The binder, a nanobody, covered one face of a helix and the neighbouring loops on bacterial large ribosomal subunit protein uL18, a surface where charged side chains lie beside nonpolar patches. All structures and binding outcomes here were computed, not measured.

Target sequence: MKRLFNPTKNKLRQARHSRVRADVKGTAQTPRLSVFRSLKKISAQLIDDDKGQTLCAADGSQIKEKKAEGYGGKAAQSFLTGKLLAEKAQKKNIVKIVFDRGGYKYHGRVKALAEGARAGGLQF

Starting nanobody: EVQLLESGGGLVQPGGSLRLSCAASGFTISSHTMSWVRQAPGKGPEWVSAIGFFLGSTDYADSVKGRFTISRDNSKNTLYLQMNSLRAEDTAVYYCAKTDYEGGRAYRYRGQGTLVTVSS

In silico complex, binder last:
Amino acid sequence: MKRLFNPTKNKLRQARHSRVRADVKGTAQTPRLSVFRSLKKISAQLIDDDKGQTLCAADGSQIKEKKAEGYGGKAAQSFLTGKLLAEKAQKKNIVKIVFDRGGYKYHGRVKALAEGARAGGLQF
Amino acid sequence: EVQLLESGGGLVQPGGSLRLSCAASGFTISSHTMSWVRQAPGKGPEWVSAIGFFLGSTDYADSVKGRFTISRDNSKNTLYLQMNSLRAEDTAVYYCAKTDYEGGRAYRYRGQGTLVTVSS
């Protein structure tokens, strides 16, 4: 059974997961804002890591507007996605969050999403 | 000064309908997350529904999904709760609530409430 399981790959994967959780952890009261970004898509979730549950999420595909707060294009979409996430968070009485940039640099679309979340009243 | 005035409560039979209204003054309802909360006799408050400050997305408690509809009329600065297929367990005082954010905390303001009684 040794070739069906690679212990070294599992150890590296487990180490990466442990490091991420040690750096940023969300709770029901202060959930983790996790960003996902690809070439064409951006989305974000608020996560309760204690229960392993997503409390709410927003997807850039839900945004039809092309302008926001001096942003254009993909940055505007990202900003409004953050604002939509804040809207959903408010309906659940979530105000404070811990931002997890998900290994992305804090600029461009990731920064725009964070600024949108702040504009919608999330605090971090 | 923020003021919220609920109305439209009353006595209805099971299966009946009511529309609650919440007239707001001192602020613009479309700029805030608004919600309905109810309190049945002898019980704690129960969240019912909310409508968001941005795109107006709505959420409902599982107990009322498919029967209740939250909406707002921004020209009248009024929040609504359309309640259909009412059941005895819907009997409660219903409150309209506004959420404010101050110093990184959420604060809720609510009115005096309107009584809904569902009874044969």

Numbering is sequential along each chain, and every substitution is in the binder. At the start, the binder's CDR2 laid F53, F54 and L55 against the helix and made polar contacts with target E87 and K91. CDR1 met target Q90 and K91, while CDR3 reached target Q90, N93, V95 and Q123. Each mutant was built on the best design so far and compared with it.

## Mutant 1

G52→H appeared highly detrimental to predicted binding. The glycine had only grazed target E87 and K91, and the mutant could not be placed reliably. There was probably no room for a ring so close to the helix.

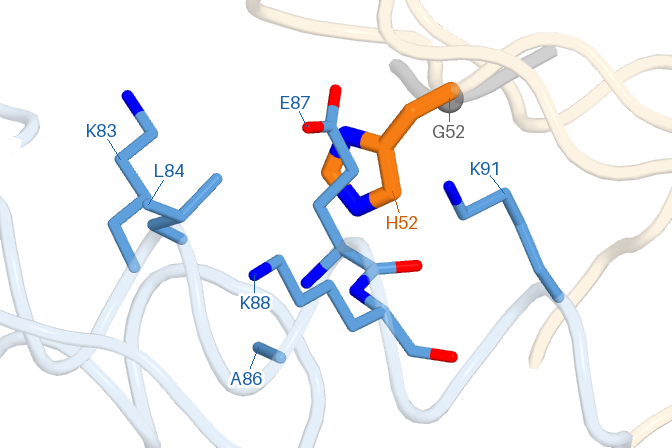
G52→H overlaid on the earlier pose near target E87 and K91, with the old residue gray, the new orange and the target's blue. Here and below, any dashes link polar atoms that lie close in one sampled model; a bond that most other predictions lack is treated as absent in the text.

## Mutant 2

The F53→R/S57→R/D59→W mutant was predicted to lose much of its affinity. No dependable complex emerged. The substitutions removed a ring lying against the helix, a hydroxyl bonded to target E87 and K91, and a salt bridge to K91. Any of these losses could have contributed.

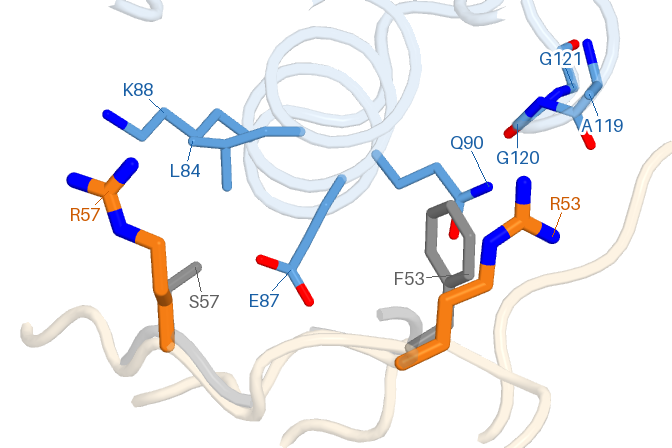
F53→R/S57→R overlaid on the earlier pose near target E87, Q90 and G120.

## Mutant 3

With D59→R alone, modelled binding was far weaker. The aspartate had formed a salt bridge with target K91, and the mutant had no trustworthy pose. Arginine presumably turned that attraction into repulsion between two positive charges.

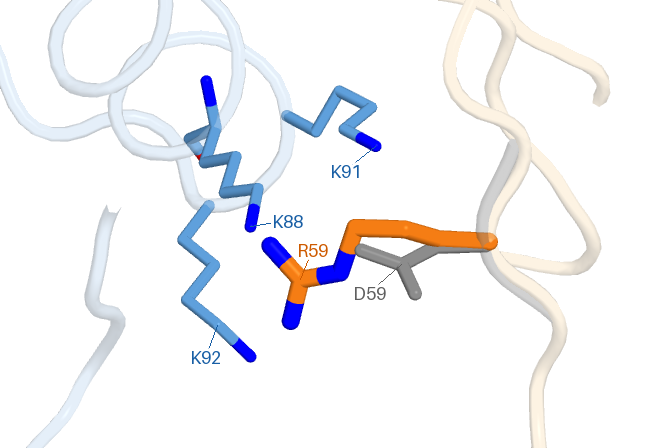
D59→R overlaid on the earlier pose near target K88, K91 and K92.

## Mutant 4

L55→F/T58→N/D59→S appeared very harmful to predicted binding. Binder L55 had rested on target L84, while binder T58 only brushed target K91. The new arrangement was uncertain. Serine could not keep the salt bridge, a plausible cost, but its effect was not separated from the others.

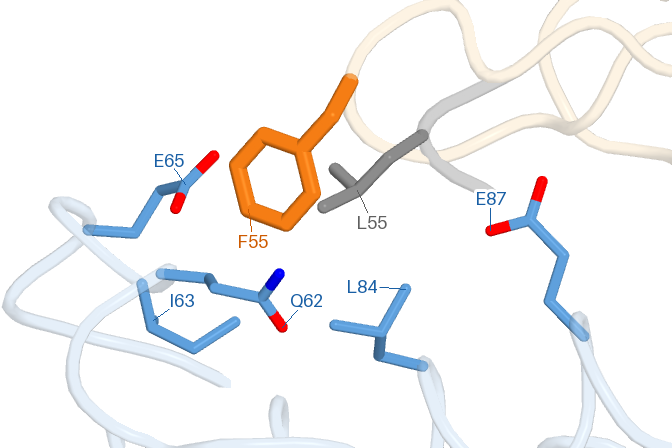
L55→F beside target I63, L84 and E87.

## Mutant 5

The A50→W/F54→N/G104→M mutant was expected to lose affinity sharply. It yielded no credible pose. Tryptophan may have crowded target K91, where alanine had fitted, and a small polar asparagine was unlikely to replace the ring covering target L80, K83, L84 and E87. Methionine might also have disturbed the glycine's backbone hydrogen bond to target Q123.

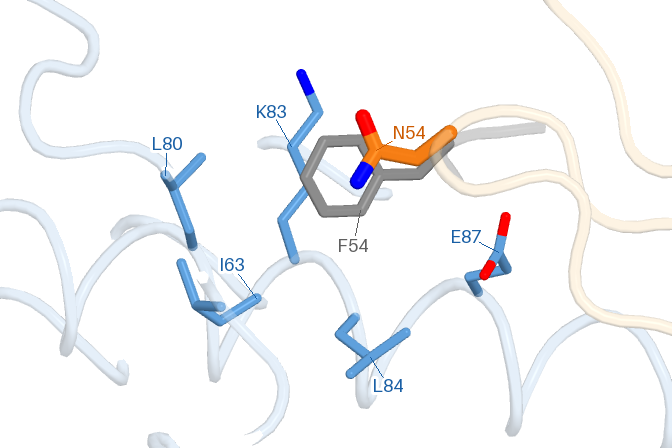
F54→N overlaid on the earlier pose near target L80, K83 and L84.

## Mutant 6

With S57→T, modelled binding was stronger, and this became the best design so far. Threonine kept serine's hydrogen bonds to target E87 and K91, adding packing and a backbone hydrogen bond with E87. Its extra methyl group likely filled space and steadied the loop without sacrificing the hydroxyl.

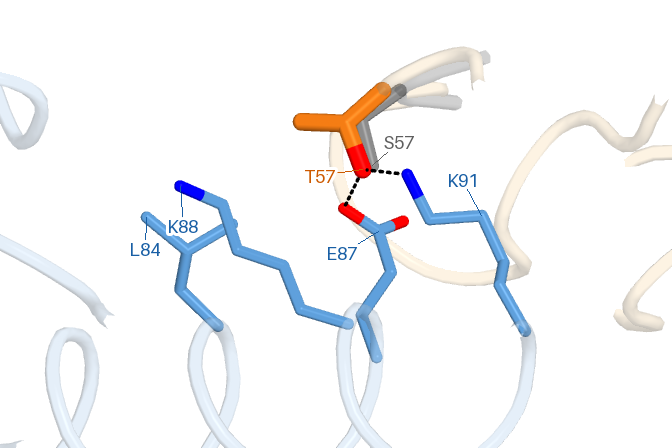
S57→T beside target E87 and K91.

## Mutant 7

F53→W appeared detrimental to predicted binding. Tryptophan retained most of phenylalanine's contacts and hydrogen-bonded to target Q90, while binder R108 regained a hydrogen bond to target N93. However, packing against target A86 disappeared. The larger ring may have fitted less snugly, at a cost the added bonds did not repay.

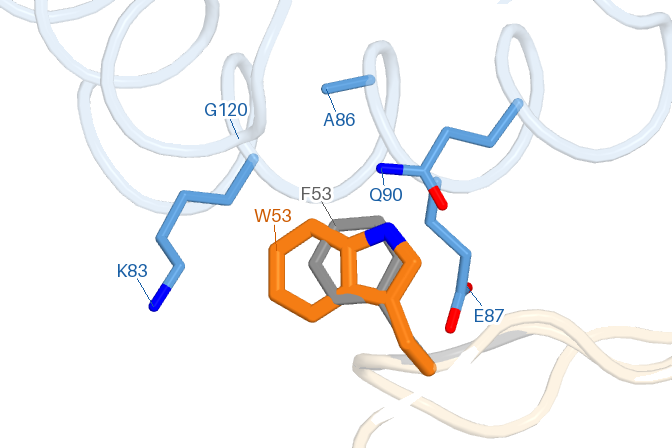
F53→W among target K83, A86, E87, Q90 and G120.

## Mutant 8

The G104→T mutant was predicted to keep about the same affinity and was not carried forward. In the best design so far, this glycine only skimmed target V95 and Q123. Threonine touched those and target K96 just as lightly, suggesting a peripheral position with room to spare.

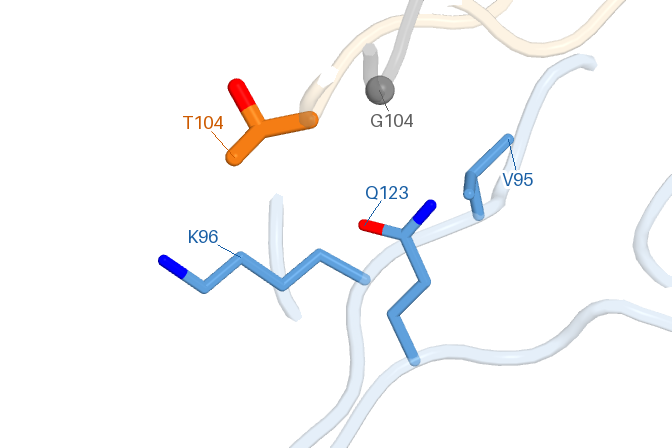
G104→T near target V95, K96 and Q123.

## Mutant 9

With R108→K, modelled binding was about as strong as before, so arginine stayed. Its marginal contact with target N93 gave way to no lasting contact at all, implying that it had contributed little.

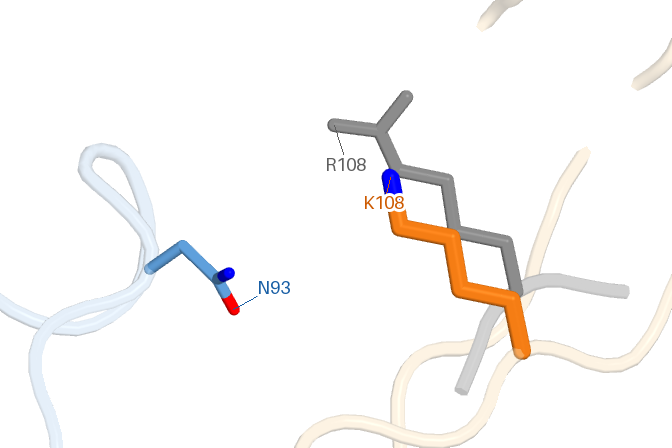
R108→K near target N93.

## Mutant 10

G52→A appeared severely detrimental to predicted binding. Adding just a methyl group beside target E87 and K91 left no reliable pose. Together with the histidine result, this suggested that the position either lacked room for a side chain or needed a backbone shape that favors glycine.

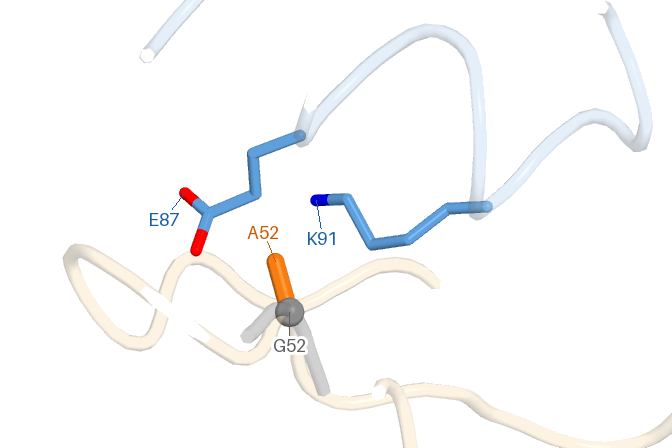
G52→A overlaid on the earlier pose near target E87 and K91.

## Mutant 11

The F53→S/D100→N/Y101→F mutant was predicted to gain affinity, and all three substitutions were carried forward. Serine kept the backbone hydrogen bond to target E87 but gave up the ring's packing. Binder F101 retained tyrosine's contacts with target Q90 and V95 and added N93, while position 100 made no persistent target contact before or after. Losing the tyrosine hydroxyl or the aspartate charge may have helped CDR3 settle, but neither was tested alone.

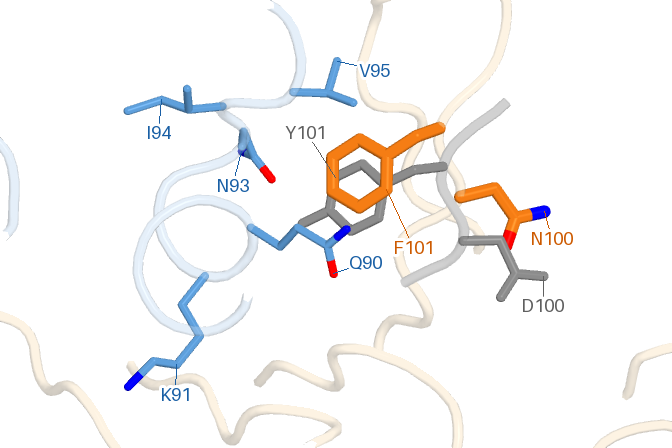
D100→N/Y101→F near target Q90, N93 and V95.

## Mutant 12

With L55→H/D59→N/R105→K, modelled binding was far weaker. The complex could not be modelled with confidence. Asparagine resembles aspartate in shape but lacks the charge that paired with target K91, and histidine is a more polar partner than leucine for target L84. Either seemed a likelier cause than replacing binder R105, which had scarcely reached target V95.

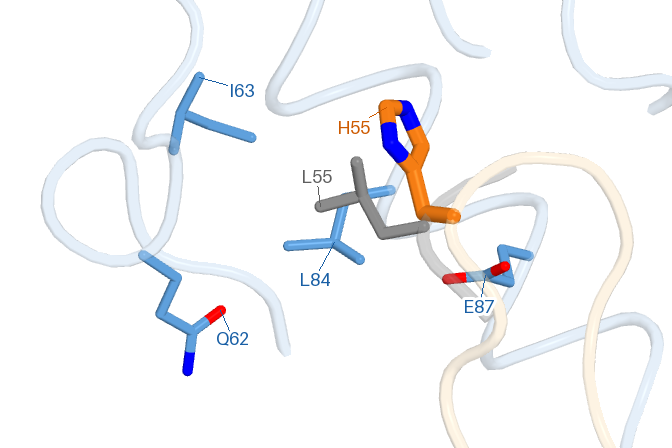
L55→H overlaid on the earlier pose near target I63, L84 and E87.

## Mutant 13

S53→F appeared beneficial to predicted binding and was kept. The restored ring again lay against target K83, A86, E87, Q90 and G120, with the backbone hydrogen bond intact. Even charged side chains have nonpolar stems, which probably helped form its seat. The earlier triple mutant had therefore likely improved despite its serine, through one or both CDR3 substitutions.

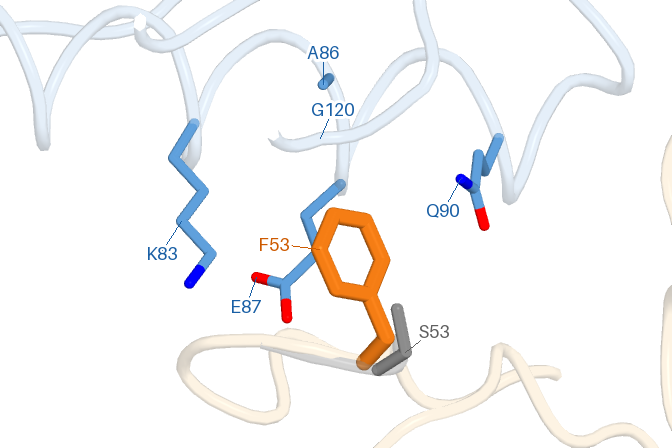
S53→F among target K83, A86, E87, Q90 and G120.

## Mutant 14

The G52→N/F53→Y/R108→Q mutant was expected to suffer a large loss of affinity. Its position on the target was unresolved. Replacing the glycine beside target E87 and K91 could have sufficed, given the histidine and alanine results, so little could be inferred about the other two substitutions.

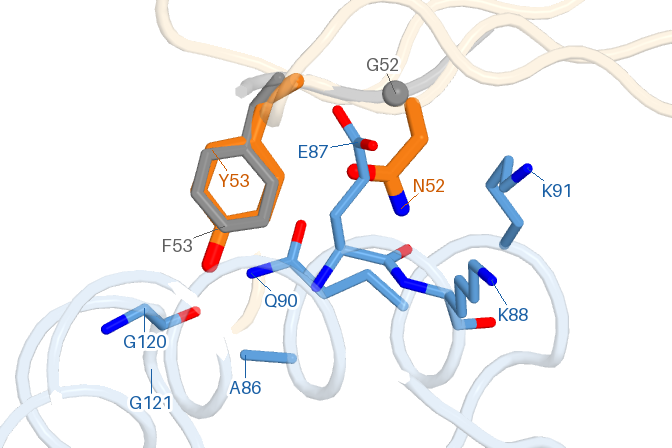
G52→N/F53→Y overlaid on the earlier pose near target E87, Q90, K91 and G120.

## Mutant 15

With L55→F alone, modelled binding was much weaker. Phenylalanine kept leucine's contacts and added packing against target I63, L80, K83 and E87, but binder F54 lost its packing against target L84 and E87. The adjacent rings apparently competed for one patch, so broader contact at one position came at its neighbour's expense.

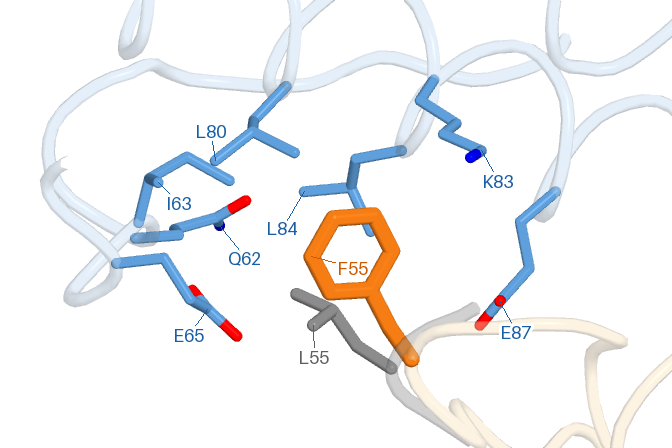
L55→F among target I63, L80, K83, L84 and E87.

## Mutant 16

F53→L/F54→Y/R108→I appeared strongly detrimental to predicted binding. No convincing pose remained. Leucine may have covered the surface around target A86 less well than a flat ring, and tyrosine may have pushed a hydroxyl toward target L80 and L84. Binder R108 had hardly touched target N93, though the three effects could not be separated.

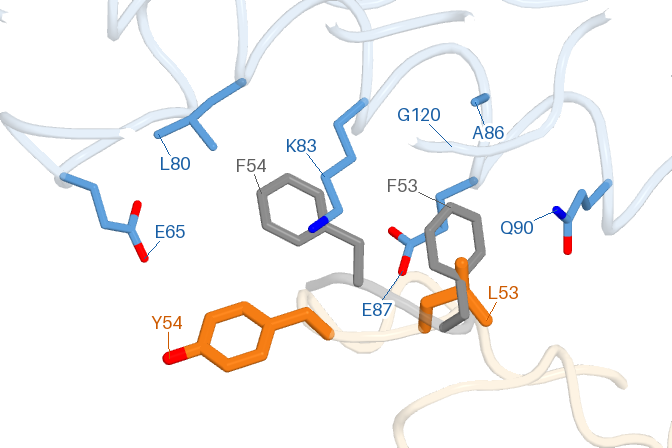
F53→L/F54→Y overlaid on the earlier pose near target L80, K83, A86 and E87.

## The best design and what the target wants

The best design overall carried S57→T/D100→N/Y101→F. Its predicted binding ranked far above that of the start, with moderate confidence in the modelled interface.

Final nanobody: EVQLLESGGGLVQPGGSLRLSCAASGFTISSHTMSWVRQAPGKGPEWVSAIGFFLGTTDYADSVKGRFTISRDNSKNTLYLQMNSLRAEDTAVYYCAKTNFEGGRAYRYRGQGTLVTVSS

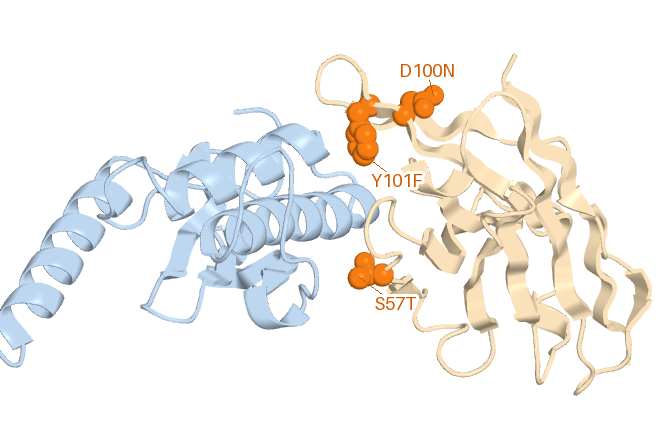
The final complex, with the target pale blue, the binder pale orange and the side chains from S57→T/D100→N/Y101→F as orange spheres.

The predictions favored a binder whose CDR2 fitted closely around target E87 and K91. That meant glycine at binder position 52, threonine at 57 for hydrogen bonding and packing, and a negatively charged aspartate at 59. Phenylalanines at 53 and 54 covered the helix, with the smaller leucine beside them at 55, although 54 was never varied alone. In CDR3, N100 and F101 were favored as a pair, while 104 and 108 each tolerated the one substitution tested alone.

The predictions argued against adding a side chain at binder position 52, reversing the charge at 59, or enlarging 53 or 55. Shrinking 53 to serine was also disfavored, as was every combination that neutralized 59. Extra contacts offered no predicted benefit when they displaced the existing packing on the helix.